The site on phosphoribosylglycinamide formyltransferase from Actinomycetes posed a problem of mixed chemistry. Its largely helical surface set glutamates and aspartates close to arginines, with leucines and alanines among them. A nanobody's loops had to accommodate both kinds of charge and the nonpolar patches between them.

Target sequence: MTGTPPRDRVVKIVGDLPEATASGDQHLTLAVRKKTFGYFLDDHHGDGIVGVALKAAAGEQDALVRSDPSRYYVPSYLGSKGWVGVRLDVDGVDWGEVRELITEAYRLQAPRTLLRQLSEHS

Starting nanobody: QVQLVETGGGLVQPGGSLKLSCAASGSTFGIYRMGWYRQAPGKQRELVATMRRKRVLISEDSVKGRFTISRDNAKNTVYLQMNSLKPEDTAVYYCNAFSYDGEYQEYWGQGTQVTVSS

Predicted complex (target, then binder):
């Protein structure tokens, strides 16, 4: 697949979220006001996966992985906390879905004042 | 404190259609998932379909192609369009919602009866 690298797409999505940051080099920490809601991970621990590991609401990891295990996975270390991995290294990545999931992870971490700001723009 | 009210149930012939609606009211800001369950007489309540704010998450295999879940987030309403109804679809259909606003909460409606009979 040609096109914009997954890393750049994730940075763009995060940049649209009030006060969210994506910082790092090979891997990116996705945070809002010092609270992490995700990671962009590129071959983390030699696993060969390019994806995002995202904070997920209770029950969402299991539901997503069961719905499409080719796109969603249980990330190392974070999986026991209910976080979900989303593959960005497969054909036909649905970037609208990825944006929604990154936004949902942000909603779980961001303070209420920023969530109200987000609702006014969506 | 979310209230869920289902409407649209009723009696319909096999092969017919119904559209269920469930309106959420109260503190709806944190709702991140809404869905439909059903319970037939003498059976356990089972998932029919559930969706996140913008995407379908799960739809039961026995209803795929016949039932479609959708949401109108501006109205805080979830729908279940039921086509090609069979007697086996007879059940009470319950609306369900999950919310998070610092704490997780689960809400249920009182249900609406769907009866498929000739």
């Amino acid at each position: 697949m040609t096109g914009t690298p997954p890393r750049d797409r994730v940075v763009k999505i995060v940049g649209d979220l009030p006060e969210a940051t994506a910082s790092g080099d090979q891997h990116l920490t996705l945070a809002v006001r010092k609270k992490t809601f995700g990671y962009f991970l590129d071959d983390h621990h030699g696993d060969g996966i390019v994806g995002v590991a995202l904070k997920a609401a209770a029950g969402e990891q299991d539901a997503l992985v069961r719905s499409d295990p080719s796109r969603y996975y249980v990330p190392s270390y974070l999986g026991s906390k209910g976080w979900v991995g989303v593959r960005l290294d497969v054909d036909g990545v649905d970037w609208g879905e990825v944006r929604e999931l990154i936004t949902e992870a942000y909603r779980l971490q961001a303070p209420r004042t920023l969530l109200r700001q987000l609702s006014e723009h969506s | 404190q979310v209230q869920l009210v289902e409407t649209g149930g009723g009696l319909v012939q096999p092969g017919g259609s119904l559209k269920l609606s469930c309106a959420a009211s109260g503190s709806t800001f944190g709702i991140y998932r809404m869905g439909w369950y059903r319970q037939a007489p003498g059976k356990q309540r089972e998932l029919v379909a559930t969706m996140r704010r913008k995407r379908v998450l799960i739809s039961e295999d026995s209803v795929k192609g016949r039932f479609t879940i959708s949401r109108d987030n501006a109205k805080n309403t979830v729908y279940l369009q039921m086509n090609s109804l069979k007697p086996e679809d007879t059940a009470v259909y319950y609306c369900n919602a999950f919310s998070y606003d610092g704490e997780y909460q689960e809400y249920w409606g009182q249900g609406t009866q769907v009866t498929v009979s000739s």

Residues were numbered sequentially along each chain, not by an antibody convention. All structures and changes in binding were computed, and none was confirmed by measurement. In each round, a script made substitutions in the incumbent, the best design up to that point.

## Round 1: Y32K+R33S+Y104R

Y32K+R33S+Y104R was predicted to make the binder far less sticky toward the target, and the starting design stayed. No reliable complex emerged. Binder Tyr32 in CDR1 had rested against target Ala57 and Glu60, its neighbour Arg33 had formed a salt bridge with Glu60, and Tyr104 in CDR3 had covered target Ala57 and Ala58. Both rings and the bridging arginine went together, so no single substitution could be blamed.

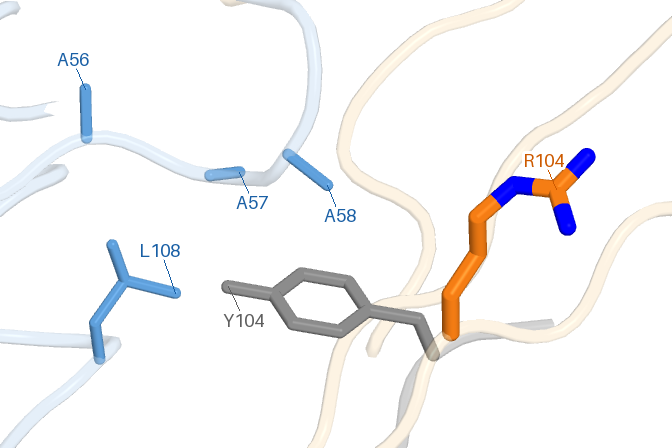
Y104R, laid onto the earlier pose near target Ala57, Ala58 and Leu108, with the old side chain gray, the new one orange and target residues blue. Throughout, dashed lines are the polar contacts of just the one model drawn; the text follows the consensus of the predictions, so the two can differ.

## Round 2: F29D+K54S+Y100V

In the F29D+K54S+Y100V variant, predicted recognition of the target improved, and it became the incumbent. The pose shifted. Binder position 29 traded phenylalanine's contact with target Leu115 for an aspartate hydrogen bond to Ser119. In CDR2, Ser54 only grazed target Asp94, whereas Lys54 had touched Glu100 and made a backbone hydrogen bond with it. Binder Val100 kept the tyrosine's contact with target Leu108 and added Arg107.

Elsewhere, binder Tyr32 reached target Glu104, and Arg52 gained a salt bridge to Glu60 and contact with Leu64. Binder Arg53 lost its bridge to target Glu104 but escaped the like charge of Arg107. The benefit belonged to the combination.

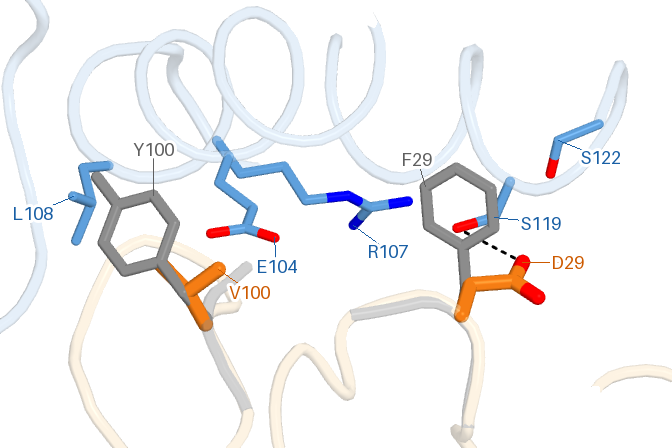
F29D and Y100V, with the old binder laid onto the new pose, near target Glu104, Arg107, Leu108 and Ser119.

## Round 3: D29S+G30R+G102A

With D29S+G30R+G102A, the binder's affinity was expected to fall steeply, and no pose could be trusted. Binder Asp29 had hydrogen-bonded to target Ser119, Gly30 had brushed Arg107, and Gly102 had bonded to Arg107 backbone to backbone. Removing an acid and adding an arginine near target Arg107 may have caused repulsion, though the alanine could also have contributed.

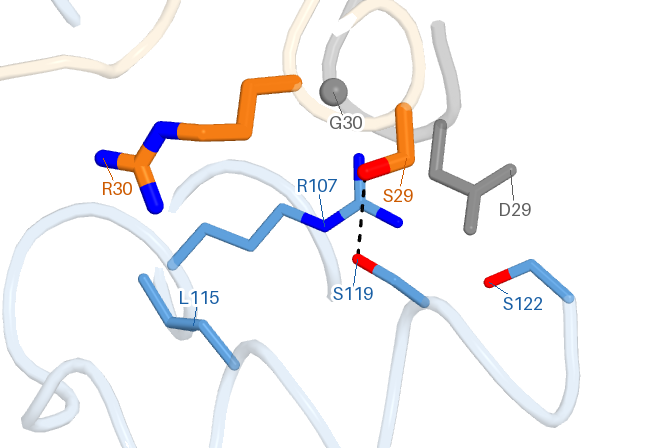
D29S and G30R near target Arg107, Leu115 and Ser119.

## Round 4: R53Y

By the model's reckoning, the R53Y variant was a weaker binder than the incumbent. Binder Arg53 had both lain against target Glu100 and formed a salt bridge with it. Tyrosine preserved the contact but had no charge to offer, which suggested that the ion pair was the valuable part.

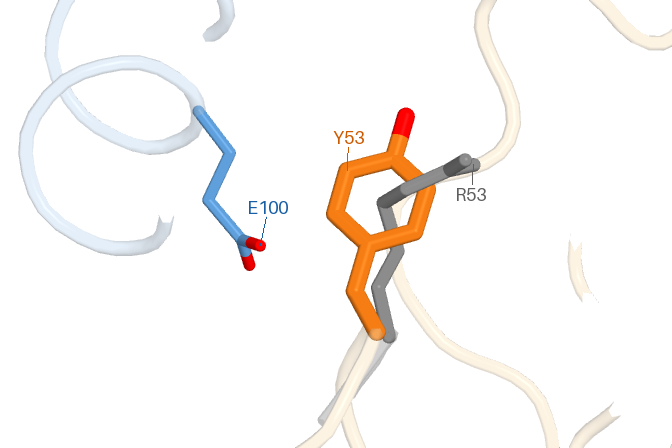
R53Y beside target Glu100.

## Round 5: D101V

D101V left the modelled binder about as sticky as before, and the incumbent was kept. Binder Asp101 gave up its salt bridge to target Arg112, while the valine only skimmed Arg107, Arg112 and Leu115. Binder Val100 gained contact with target Glu104. Either the bridge was worth little or the new contacts offset its loss.

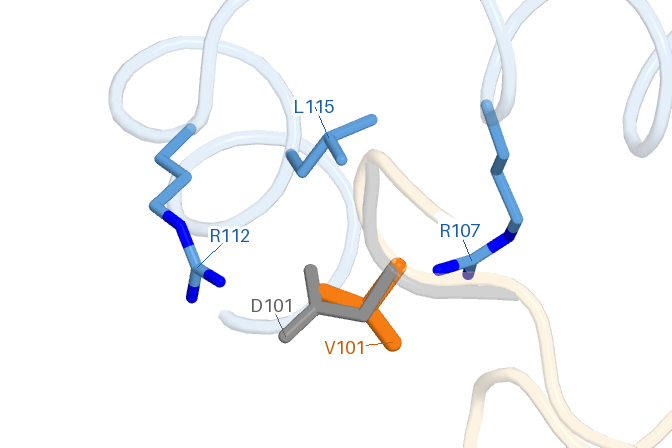
D101V near target Arg107, Arg112 and Leu115.

## Round 6: Y32L

With Y32L, computed recognition was poorer than in the incumbent. Binder Tyr32 had spanned target Ala57, Glu60 and Glu104, but leucine reached only Glu104. The backbone hydrogen bond between binder Gly102 and target Arg107 also disappeared. The broad ring seemed to cover a surface that a shorter, branched side chain could not.

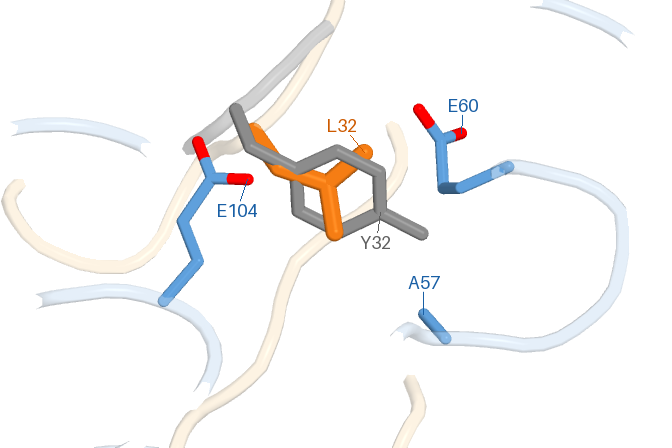
Y32L near target Ala57, Glu60 and Glu104.

## Round 7: L57V

Affinity was predicted to drop sharply if the binder carried L57V. Its Leu57, in CDR2, had lightly touched target Glu60, Ala63, Leu64 and Ser67, whereas valine settled against Ala63 alone. Binder Arg52 lost target Leu64 and Leu101, and Arg53 lost its bridge to Glu100. Leucine's modest contacts may have helped position the whole loop.

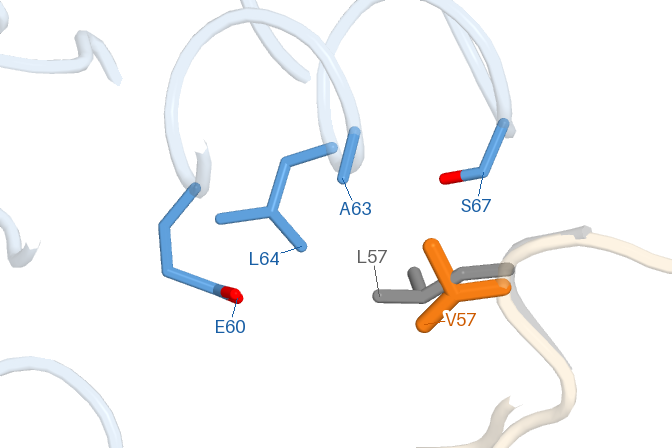
L57V near target Glu60, Ala63, Leu64 and Ser67.

## Round 8: G30I

The model judged the G30I variant a stronger binder, and it became the incumbent. Where binder Gly30 had scarcely met target Arg107, isoleucine lay against it. Binder Asp29 gained a salt bridge to the same arginine, and Val100 reached target Glu104. Arginine has a hydrocarbon stem below its charged tip, so a nonpolar neighbour and an acid could plausibly serve it together.

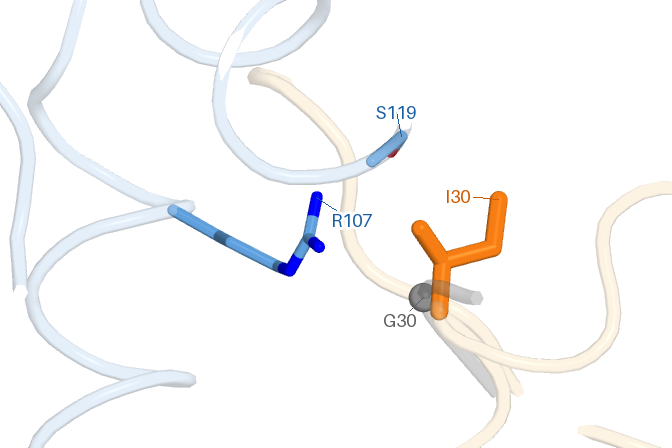
G30I near target Arg107 and Ser119.

## Round 9: Y104F

Y104F rendered the binder less sticky in the prediction. At binder position 104, either ring rested on target Ala57, and binder Leu57 even gained contact with target Ser67. The contacts did not explain the decline; chemically, only a hydroxyl had been removed.

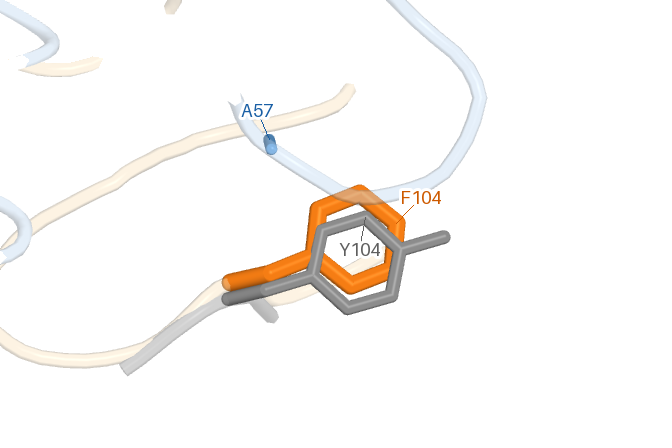
Y104F beside target Ala57.

## Round 10: Y104S

The Y104S variant was predicted to recognise the target better, and it took over as incumbent. Binder Ser104 only brushed target Ala57 and Leu108, giving up the ring's firmer contact with Ala57. No new bond accounted for the gain. Together with the phenylalanine result, this hinted that the position preferred polarity and had no need of bulk.

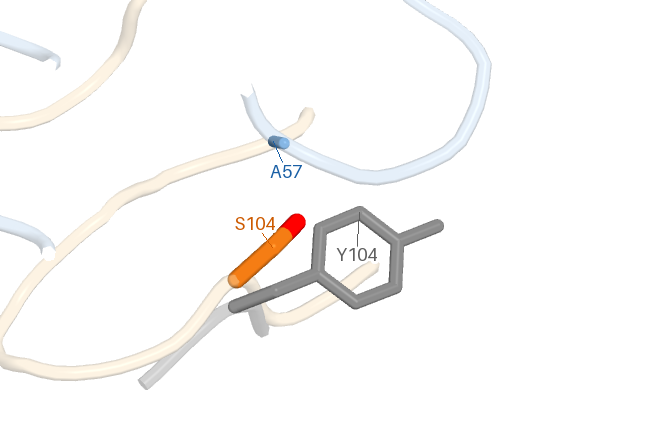
Y104S beside target Ala57.

## Round 11: S104L

Given S104L, the binder was expected to lose much of its affinity. Leucine made only glancing contact with target Ala57 and dropped serine's light touch on Leu108. Binder Asp101 gained a bridge to target Arg107 and contact with Leu115, but Asp29 lost its hydrogen bond to Ser119. Like phenylalanine, leucine seemed to add nonpolar bulk with little to bury it against.

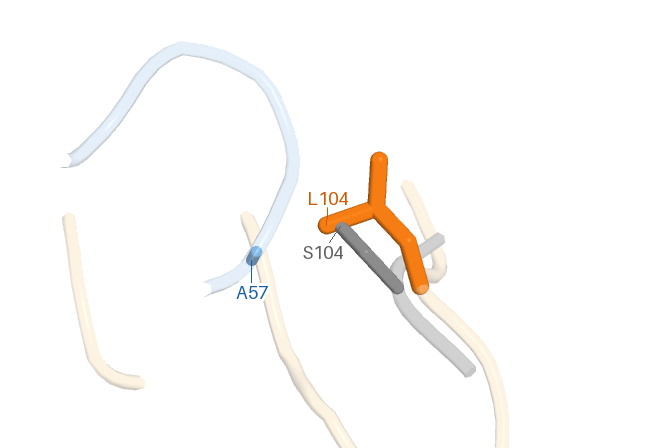
S104L beside target Ala57.

## Round 12: R33G+S54Q+V100A

By the model's estimate, R33G+S54Q+V100A bound far more weakly than the incumbent, with no dependable pose. Glycine removed binder Arg33's bridge to target Glu60, and alanine shortened a valine that had touched target Glu104, Arg107 and Leu108. Binder Ser54 had only grazed target Asp94. The two truncations were plausible causes, but neither was isolated.

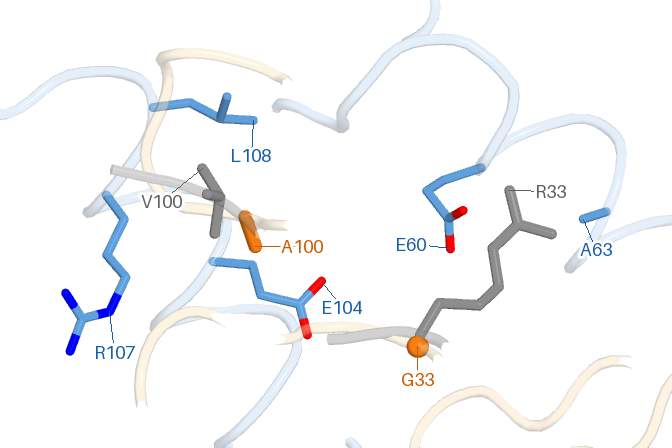
V100A and R33G, laid onto the earlier pose, near target Glu60, Glu104, Arg107 and Leu108.

## Round 13: I30N+R55V+L57Y

I30N+R55V+L57Y made the binder far less sticky in the calculation. Binder Arg55 had bridged target Asp68 and Glu97 and had touched and hydrogen-bonded to Tyr72, despite the nearby positive charge of Arg71. Valine there held no lasting contact. Binder Asn30 only skimmed target Arg107, and Tyr57 exchanged leucine's hold on Ala63 and Leu64 for a faint touch on Ser67. Binder Asp29 also lost target Arg107 and Ser119, so the damage spanned CDR1 and CDR2.

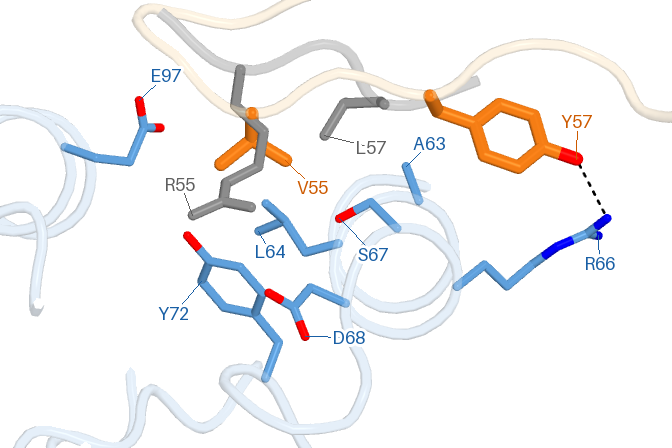
R55V and L57Y near target Ala63, Leu64, Ser67, Asp68, Tyr72 and Glu97.

## Round 14: D29F+S54K+S104Y

In the D29F+S54K+S104Y variant, predicted recognition was far poorer, and the complex could not be placed reliably. All three substitutions restored starting residues. Binder Phe29 could not supply aspartate's bonds to target Arg107 and Ser119, while Lys54 and Tyr104 replaced serines that had made only light contacts. Residues tolerated at the start may no longer have suited the shifted pose.

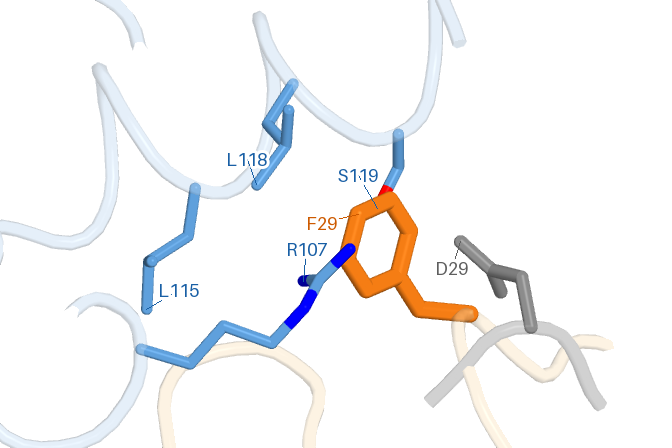
D29F, laid onto the earlier pose, near target Arg107, Leu115 and Ser119.

## Round 15: G102L

With G102L in the binder, computed affinity fell steeply. Leucine kept glycine's backbone hydrogen bond to target Arg107 and added contacts with Arg112 and Leu115, so the contacts did not explain the loss. Glycine may have allowed a backbone shape or close approach that a bulky residue strained.

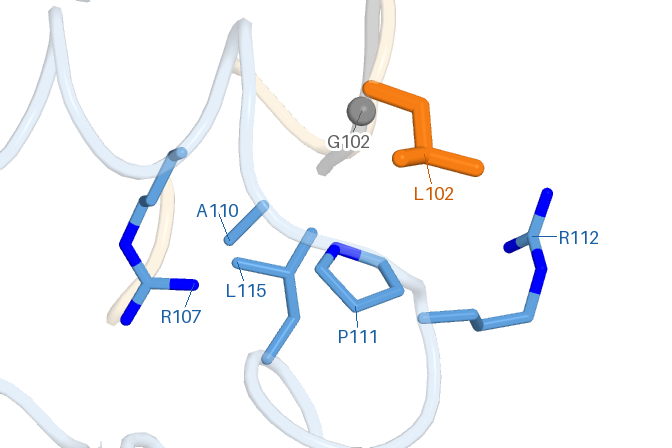
G102L near target Arg107, Arg112 and Leu115.

## Round 16: I30V+Y32D+S54T

The model reckoned I30V+Y32D+S54T a far weaker binder and found no credible pose. The substitutions at binder Ile30, against target Arg107, and Ser54, near target Asp94, were conservative. Replacing binder Tyr32, however, put an acid where the ring had met target Ala57, Glu60 and Glu104. Repulsion from those glutamates was a likely cause, though it was not tested separately.

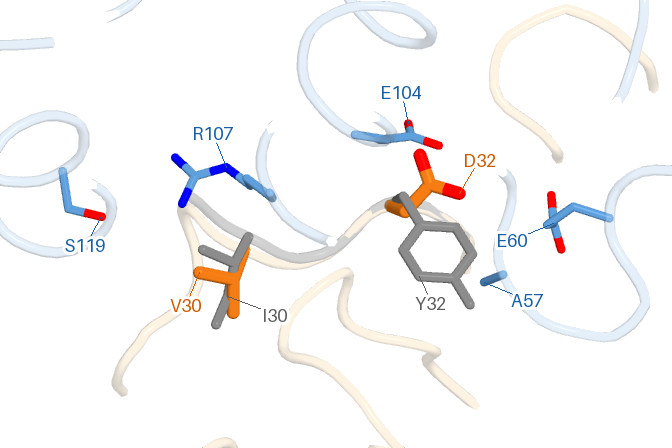
Y32D and I30V, laid onto the earlier pose, near target Ala57, Glu60, Glu104 and Arg107.

## Round 17: R52G

R52G was predicted to leave the binder much less sticky. Binder Arg52 had bridged target Glu60 and Glu104 while lying against Leu64 and Leu101, a setting suited to its charged tip and nonpolar stem. Glycine kept no stable contact, and the binder adopted a different pose, suggesting that the arginine had anchored its orientation.

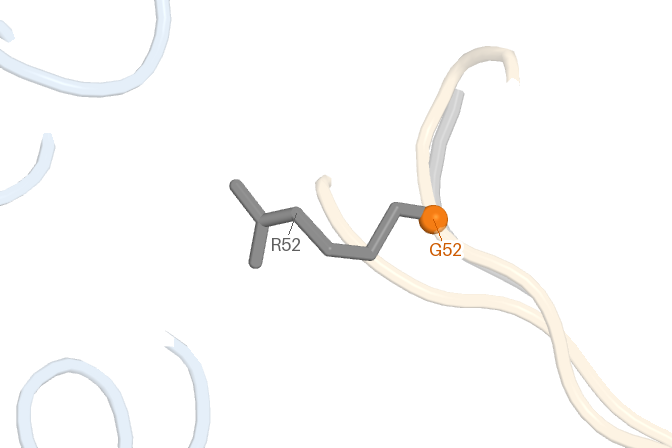
R52G, with the old binder laid onto the new pose and no target residue close enough to draw.

## Round 18: R33P

For R33P, modelled recognition was far poorer than in the incumbent, and the pose became too uncertain to interpret. Binder Arg33 had leaned on target Glu60 and paired with its charge. Proline removed that charge and also constrained the backbone, so either effect could have been responsible.

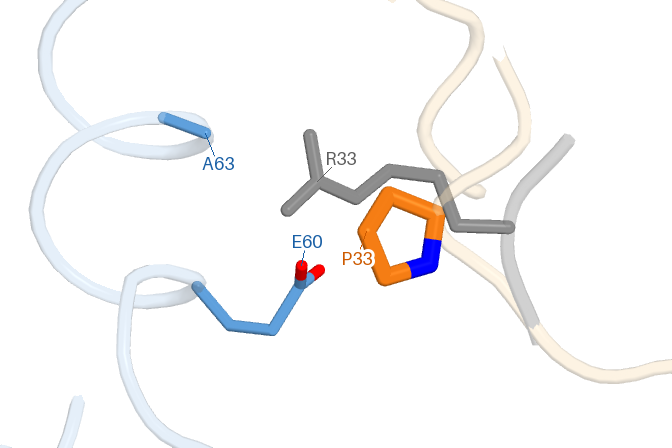
R33P, laid onto the earlier pose, near target Glu60 and Ala63.

## Round 19: V100Y

With V100Y, the binder's affinity was expected to fall sharply. Tyrosine kept valine's contacts with target Glu104, Arg107 and Leu108 and added Ala57. However, binder Asp29 lost its bridge to target Arg107, binder Tyr32 lost Ala57, and binder Leu57 lost Leu64. The larger ring probably disturbed the surrounding fit. This reversal isolated one substitution from round 2 and supported valine in the incumbent's setting.

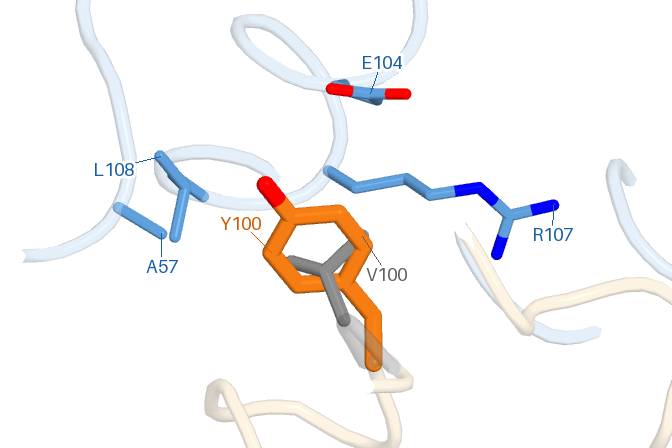
V100Y near target Ala57, Glu104, Arg107 and Leu108.

## The resulting design

The best design came from round 10 and carried F29D+G30I+K54S+Y100V+Y104S. It was predicted to bind far better than the starting nanobody, with a confidently modelled interface.

Final sequence: QVQLVETGGGLVQPGGSLKLSCAASGSTDIIYRMGWYRQAPGKQRELVATMRRSRVLISEDSVKGRFTISRDNAKNTVYLQMNSLKPEDTAVYYCNAFSVDGESQEYWGQGTQVTVSS

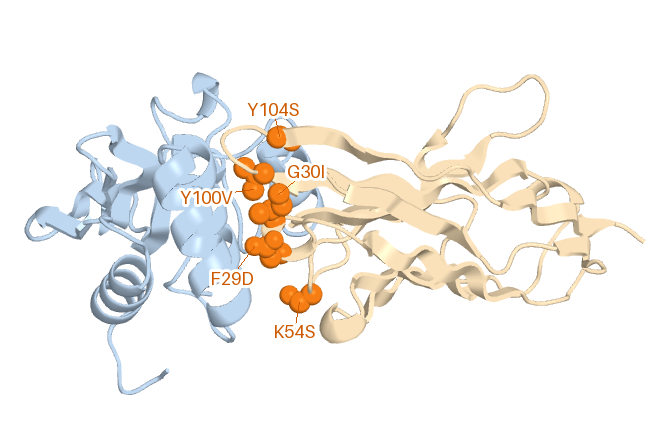
The whole final complex, with the target pale blue, the binder pale orange and side chains that differ from the start as orange spheres.

## What this target wanted

The predictions favored arginines facing the target's acids: binder Arg52 at Glu60 and Glu104, and Arg53 at Glu100. Binder Arg33 at Glu60 and Arg55 at Asp68 and Glu97 fitted the same pattern, although their charges were less cleanly tested. Around target Arg107, they favored an acid at binder position 29, nonpolar isoleucine at 30, compact valine at 100 and glycine at 102. Binder position 32 did best with tyrosine's broad ring, 57 with leucine's reach and 104 with small, polar serine. Position 101 accepted either aspartate or valine, and Ser54 was never tested alone.

The predictions argued against removing those arginines, shortening binder residues 32 or 57, adding bulk at 100 or 102, and placing purely nonpolar side chains at 104. They also cautioned against putting like charges near the target's glutamates or Arg107, though that evidence came from combined substitutions. Extra contact was no guarantee of better predicted binding, especially when it cost interactions elsewhere.